# A minibinder against a Fusobacterium single-stranded DNA-binding protein

The target is the single-stranded DNA-binding protein of an uncultured Fusobacterium species.

Target sequence: MNKTIFTGRLVKDVEFKDGEKKYARFTIAVNEKVGDKTNVYYANHIAFGPLAELVSKYLKKGSKVLVEGKFTQNQDKDKRDQISFVAEKVEFLDPKDKTQENGEFPF

Starting binder: GREYPRRRPGYEIPYVYDFDDGSILALFYAYEYELWYVFERNRRTGRPYLAAFRTYREALRDYRRIKRRVLREIAEERARQ

Predicted structure:
Amino acid sequence: MNKTIFTGRLVKDVEFKDGEKKYARFTIAVNEKVGDKTNVYYANHIAFGPLAELVSKYLKKGSKVLVEGKFTQNQDKDKRDQISFVAEKVEFLDPKDKTQENGEFPF
Amino acid sequence: GREYPRRRPGYEIPYVYDFDDGSILALFYAYEYELWYVFERNRRTGRPYLAAFRTYREALRDYRRIKRRVLREIAEERARQ
Repeated sequence: MNKTIFTGRLVKDVEFKDGEKKYARFTIAVNEKVGDKTNVYYANHIAFGPLAELVSKYLKKGSKVLVEGKFTQNQDKDKRDQISFVAEKVEFLDPKDKTQENGEFPF
Repeated sequence: GREYPRRRPGYEIPYVYDFDDGSILALFYAYEYELWYVFERNRRTGRPYLAAFRTYREALRDYRRIKRRVLREIAEERARQ
């Protein structure tokens, strides 16, 4: 089993690339209360295809989401391993009046 | 509501459901990514949803779950009128 579930807010706008394949990168800040302290973790995500289009159109800095995905580890380029999460499901958690609809999707 | 298939290059789209409130639900396969997707655009909440699945069966299960939920929400709103 390789499944992650996080809720959090985007730390900056989505980076979208429309090259050979469409993909998007985004990072959410995940708060976790541990005892008396609140830890903040930054979860770097990548989304592909229709999901990349969706996140780039509807999410921006500060957007609140629930993201299901899987843990992955990129190859190191002499520096170190990079941990990232491949998004598989995105649920938008902002109030209705904060959601902006762009209208078009592939169907 | 109305359920129908759709033709679109690059996709298999066995089900699109148009709800009476203007919401849309779709089950589709994207050949480029080799994954099944379930998409919902809910008119009442304004919150889109998209999920990717490795199999048709998983995607169909999610599609049916959402379809039942949205139909229930529409029925409940109609009852309040």

All structures and binding outcomes here are computed predictions rather than measurements.

## The binder's loops and inner strands

Trial 1 tests Glu12→Arg/Glu32→Gly, and the predicted verdict is a gain. Both positions lie in binder loops, and 12 makes no lasting target contact before or after. Glu32 rests against target Lys21 and hydrogen-bonds to it through the backbone, whereas glycine only grazes it. Elsewhere, binder Arg47 gains a hydrogen bond to the backbone of target Leu93. The local contacts do not explain the gain, and neither substitution can be credited alone. This design becomes the current lead.

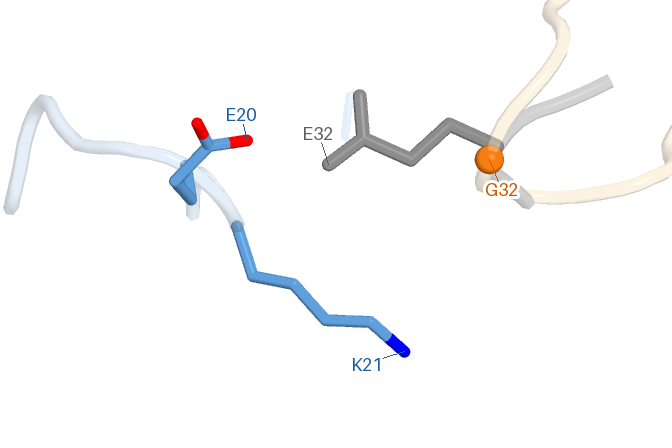
Glu32→Gly, with the old side chain in gray, the new residue in orange, and target Glu20 and Lys21 in blue. The close-ups each come from a single predicted structure, whose polar contacts are dashed; a bond that most other predictions lack is treated as absent in the text.

For the Phe28→Thr/Arg41→Lys variant in trial 2, the interface is predicted to bind worse. On binder strand 3, Phe28 spans target Pro50, Pro106 and Phe107, while the smaller threonine reaches only Phe107. On strand 4, Arg41 lies against target Glu101 and Asn102, but lysine merely brushes Asn102. Aromatic rings sit well against proline, so the lost ring is a plausible cause, though the effects are entangled.

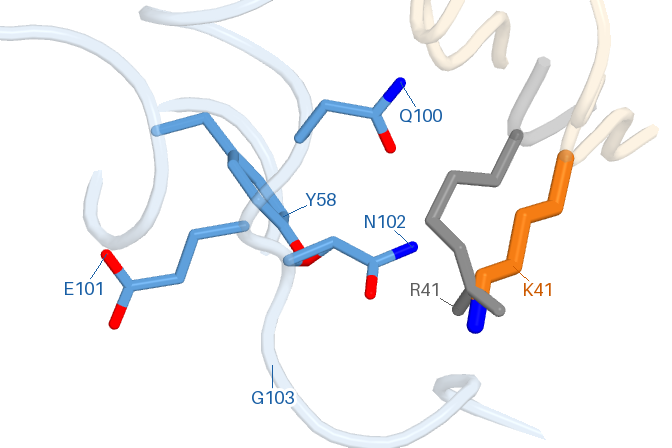
Arg41→Lys, shown with target Tyr58, Glu101 and Asn102.

In trial 3, the sequence containing Arg41→Gln is expected to bind about as tightly as the current lead. Glutamine trades the contacts with target Glu101 and Asn102 for a hydrogen bond to target Tyr58. A positive charge therefore seems dispensable here, which adds to the suspicion about Phe28 in the previous trial. The current lead keeps Arg41.

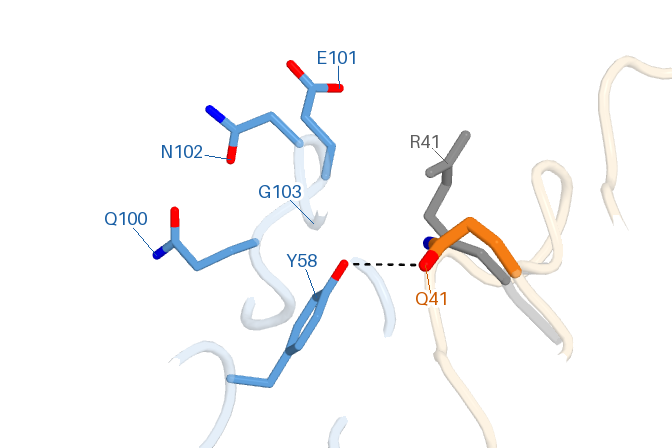
Arg41→Gln, with target Tyr58 and the stretch from Gln100 to Gly103.

The takeaway for Arg6→Lys/Tyr37→Gly in trial 4 is that modelled binding deteriorates. Loop residue Arg6 leans on target Phe107, whereas lysine only skims target Phe105. On strand 4, glycine gives up Tyr37's contact with target Pro50. Glycine is also a poor strand former, so the binder's own sheet may suffer, although either substitution could be responsible.

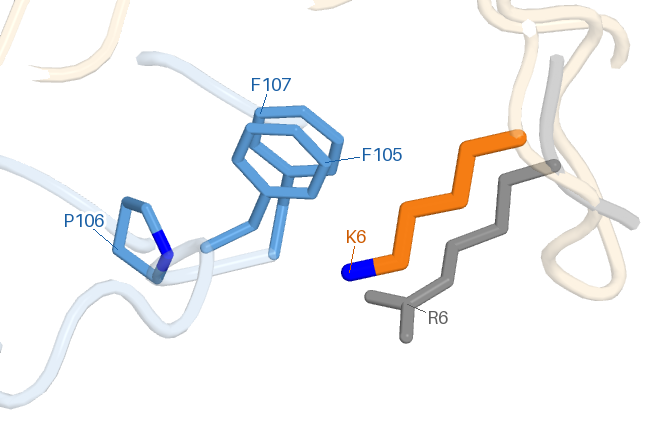
Arg6→Lys beside target Phe105, Pro106 and Phe107.

Trial 5 tests Tyr11→Phe, and the computed verdict is neutral. This loop tyrosine makes only glancing contact with target Pro50, Glu53 and Pro106. Without its hydroxyl, the ring settles against target Phe107, and binder Arg6 picks up target Phe105. The aromatic pairing is chemically reasonable, but brings no clear advantage and is not carried forward.

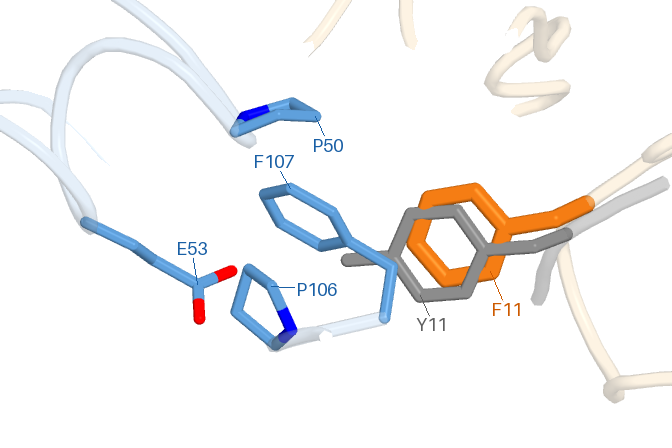
Tyr11→Phe, with target Pro50, Glu53, Pro106 and Phe107.

For the Ile24→Thr/Arg54→Phe variant in trial 6, the modelled interface binds worse. Position 24, on strand 3, has no persistent target contact with either side chain. Replacing loop residue Arg54 removes a positive charge near target Lys70, which ought to help, so the contacts leave this loss unexplained. The cost may lie within the binder's own fold.

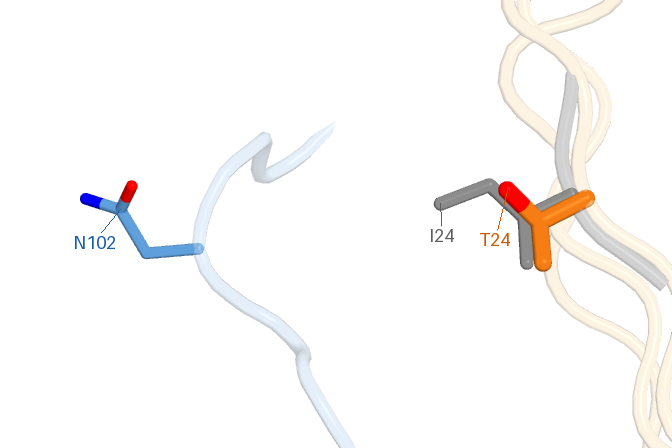
Ile24→Thr, shown with target Asn102.

## The strand pairing and its surroundings

In trial 7, the sequence containing Leu50→Asp is predicted to bind far more loosely. Binder Leu50 sits on strand 5, pairing its backbone with target Val90 while its side chain nestles among target Pro50, Leu51, Leu54 and Phe105. With aspartate, the binder can no longer be placed reliably, so there are no new contacts to read. The likely problem is the cost of burying a carboxylate in a hydrophobic pocket.

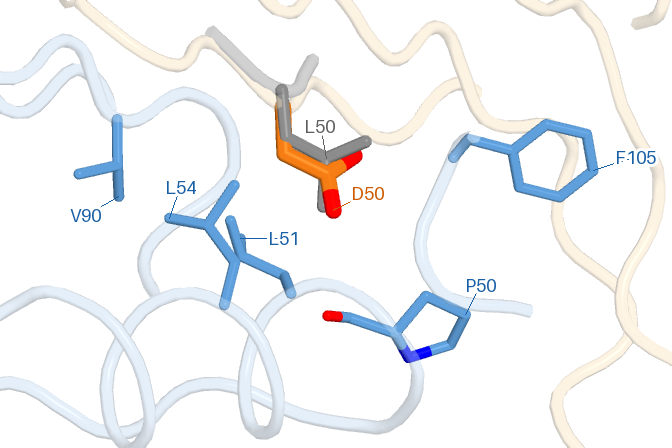
Leu50→Asp, with target Pro50, Leu51, Leu54, Val90 and Phe105.

The takeaway for Arg47→Ile in trial 8 is that predicted binding weakens. Arg47, also on strand 5, lies along target Phe92 and Leu93 and hydrogen-bonds to the backbone of target Leu93 and Asp94. Isoleucine retains only the Phe92 contact. A short, purely hydrophobic side chain seems unable to use the polar groups along this edge of the target.

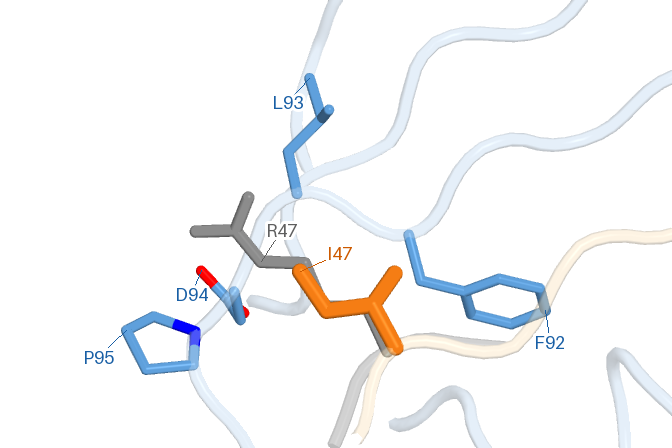
Arg47→Ile beside target Phe92, Leu93, Asp94 and Pro95.

Trial 9 tests Ala26→Trp/Ala51→Tyr, and the predicted verdict is a loss. On strand 3, tryptophan meets target Phe105 where alanine met Phe107. On strand 5, tyrosine keeps Ala51's contact with target Lys89, adds target Glu88, and hydrogen-bonds to target Lys3 and Glu68. However, binder Phe39 loses target Leu54. The added bulk may unseat the binder, at a cost the new contacts cannot repay.

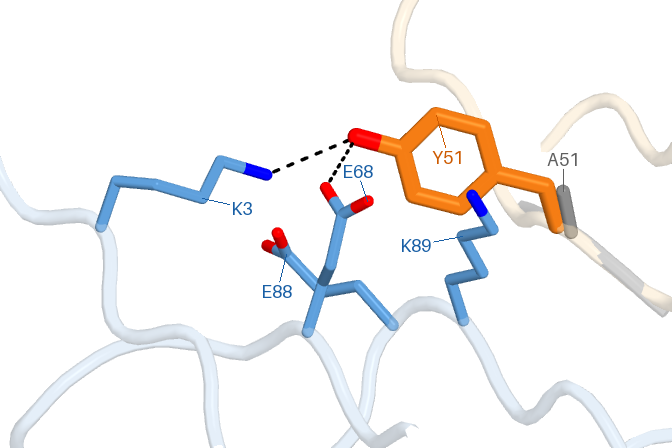
Ala51→Tyr among target Lys3, Glu68, Glu88 and Lys89.

For the Tyr37→Met/Phe39→Tyr variant in trial 10, the interface is computed to bind worse. Both positions are on strand 4, and methionine preserves the contact with target Pro50. Phe39 touches target Leu54, Phe105 and Phe107, whereas tyrosine touches Phe105 and Pro106. Its hydroxyl may suit this nonpolar patch poorly, though methionine could share the blame. New hydrogen bonds from binder Arg41 and Tyr49 do not rescue the design.

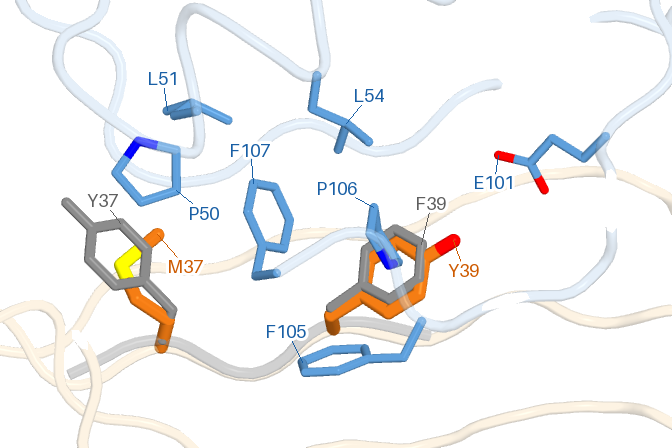
Tyr37→Met/Phe39→Tyr, with target Pro50, Leu54 and Phe105 through Phe107.

In trial 11, the sequence containing Ala51→Val is expected to bind more loosely. Valine touches target Lys89 just as alanine does, but binder Phe39 parts from target Leu54, and binder Arg47 from target Leu93. The Leu54 contact also disappears in the Tyr51 design, which suggests that extra bulk at 51 shifts the way the binder's sheet sits.

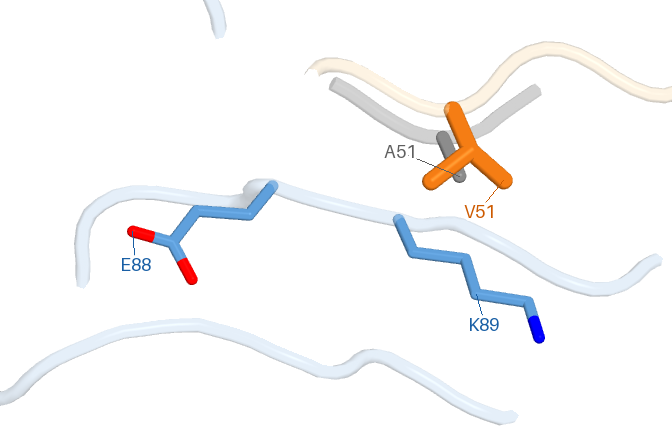
Ala51→Val next to target Glu88 and Lys89.

The takeaway for Leu50→Met/Ala52→Arg in trial 12 is that predicted binding improves greatly. Methionine keeps leucine's contacts with target Pro50, Leu51, Leu54 and Phe105, along with the backbone pairing to target Val90. Further along strand 5, Arg52 keeps alanine's backbone bond to target Glu88 and now lays its side chain against that glutamate. Binder Tyr33 also gains contact with target Lys21.

A flexible methionine may fit the pocket more comfortably, and arginine complements the neighbouring negative charge, but their shares cannot be separated. Both join Arg12 and Gly32 in the current lead.

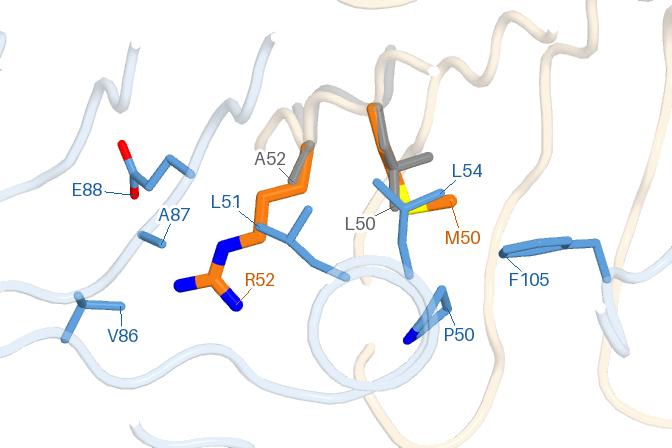
Leu50→Met/Ala52→Arg, with target Pro50, Leu51, Leu54, Glu88 and Phe105.

## Around target Phe92

Trial 13 tests Arg47→His, and the modelled verdict is neutral. Histidine keeps arginine's contact with target Phe92 and its hydrogen bond to the backbone of target Asp94. It gives up target Leu93 but rests against target Asp94, Pro95 and Thr99, hydrogen-bonding to the last. Set beside the isoleucine result, this suggests that hydrogen-bonding ability matters more here than a full positive charge. The current lead retains arginine.

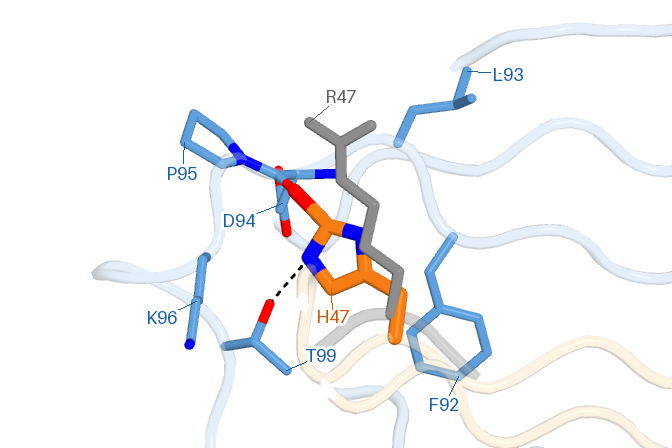
Arg47→His, with target Phe92, Leu93, Asp94, Pro95 and Thr99.

For the Pro48→Leu variant in trial 14, the interface is predicted to bind better. Both side chains sit against target Tyr58 and Phe92, but leucine adds a backbone hydrogen bond with Phe92. Proline has no amide hydrogen to donate, so replacing it probably lets strand 5 pair further along the target while keeping a hydrophobic contact.

Next door, binder Arg47 exchanges its bonds to target Leu93 and Asp94 for a salt bridge with target Glu91. Binder Phe53 also reaches target Lys89, and binder Arg8 target Phe107. Leu48 is carried into the current lead.

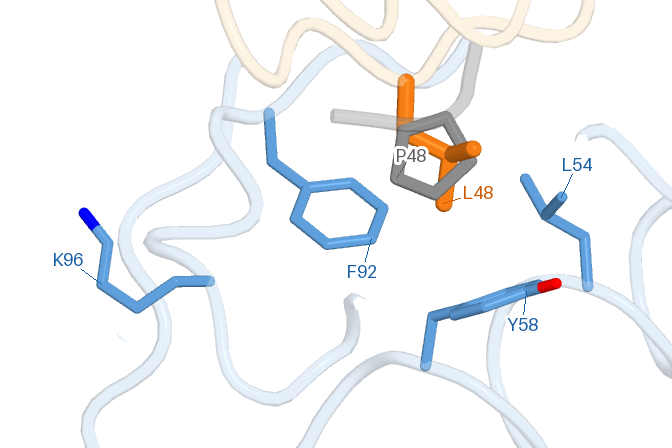
Pro48→Leu beside target Leu54, Tyr58 and Phe92.

## The target's C-terminal tail

In trial 15, the sequence containing Arg8→Gln/Phe28→Leu is modelled as binding more loosely. In the binder loop, glutamine still touches target Phe107 but lacks arginine's hydrogen bond to its backbone. Leu28 likewise keeps target Phe107 but loses target Pro50, as threonine did. Phenylalanine may be better sized to bridge the two, though neither replacement at 28 is tested alone.

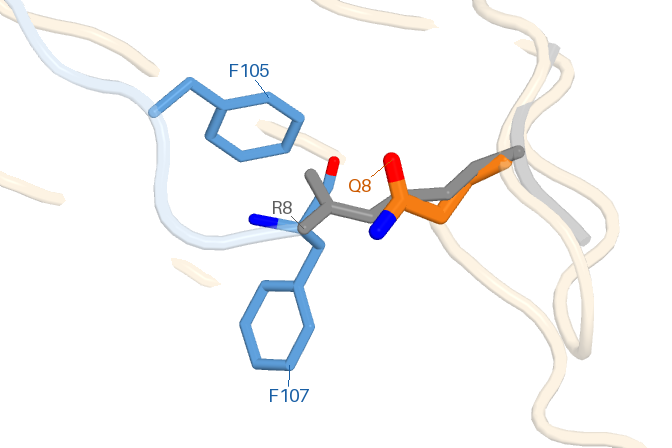
Arg8→Gln, with target Phe105 and Phe107.

The takeaway for Ile13→Val/Ile24→Asn in trial 16 is that predicted binding holds steady. Loop position 13 has no lasting target contact either way. Asn24, unlike isoleucine, reaches target Phe105, as binder Val16 and Arg41 now do, and binder Arg43 hydrogen-bonds to the backbone of target Thr99. Extra contacts with this presumably mobile tail seem to add little, and the pair is not kept.

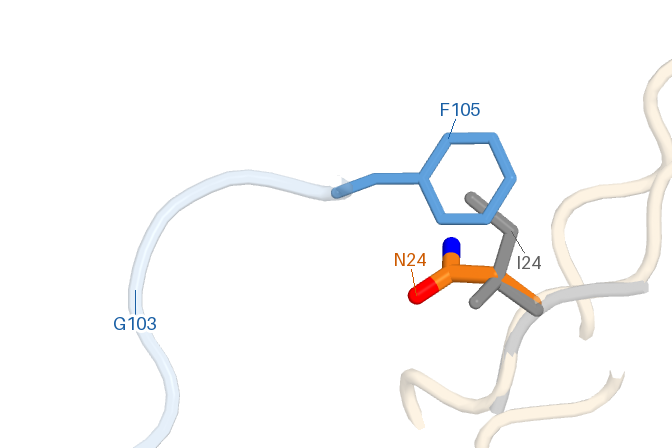
Ile24→Asn, with target Gly103 and Phe105.

## The whole interface

The best design overall comes from trial 14 and carries Glu12→Arg/Glu32→Gly/Pro48→Leu/Leu50→Met/Ala52→Arg. It is predicted to bind far better than the starting binder, and its interface is modelled with confidence.

Final binder: GREYPRRRPGYRIPYVYDFDDGSILALFYAYGYELWYVFERNRRTGRLYMARFRTYREALRDYRRIKRRVLREIAEERARQ

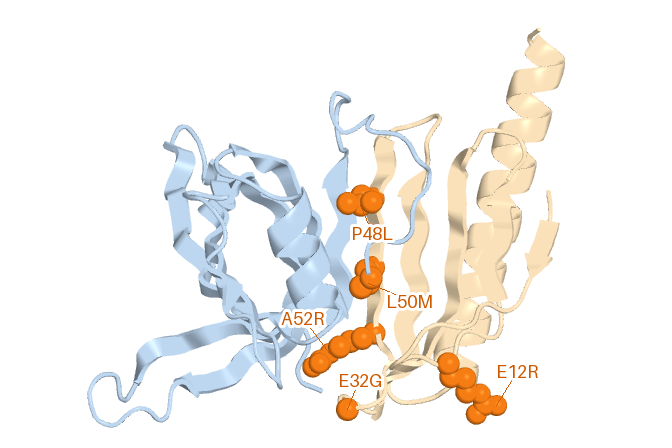
The final complex, with the target in pale blue, the binder in pale orange, and side chains that differ from the start as orange spheres.

The predictions favor a binder strand whose backbone pairs with target Glu88, Val90, Phe92 and Asp94, through binder positions 52, 50, 48 and 46. Along it, they favor leucine over proline at 48, a small alanine at 51, and a hydrogen-bonding arginine or histidine at 47. Position 50 calls for a hydrophobic side chain against target Pro50, Leu51 and Leu54. The best combination seen puts methionine there and arginine at 52, which forms a salt bridge with target Glu88 in the final model.

Behind that strand, the predictions support keeping binder Phe28, Tyr37 and Phe39 over the nonpolar surface of target Pro50, Leu54, Phe105 and Phe107, although this evidence comes from paired substitutions. They argue against trimming those rings, adding bulk at 51, placing a purely hydrophobic residue at 47 and, above all, putting a negative charge at 50.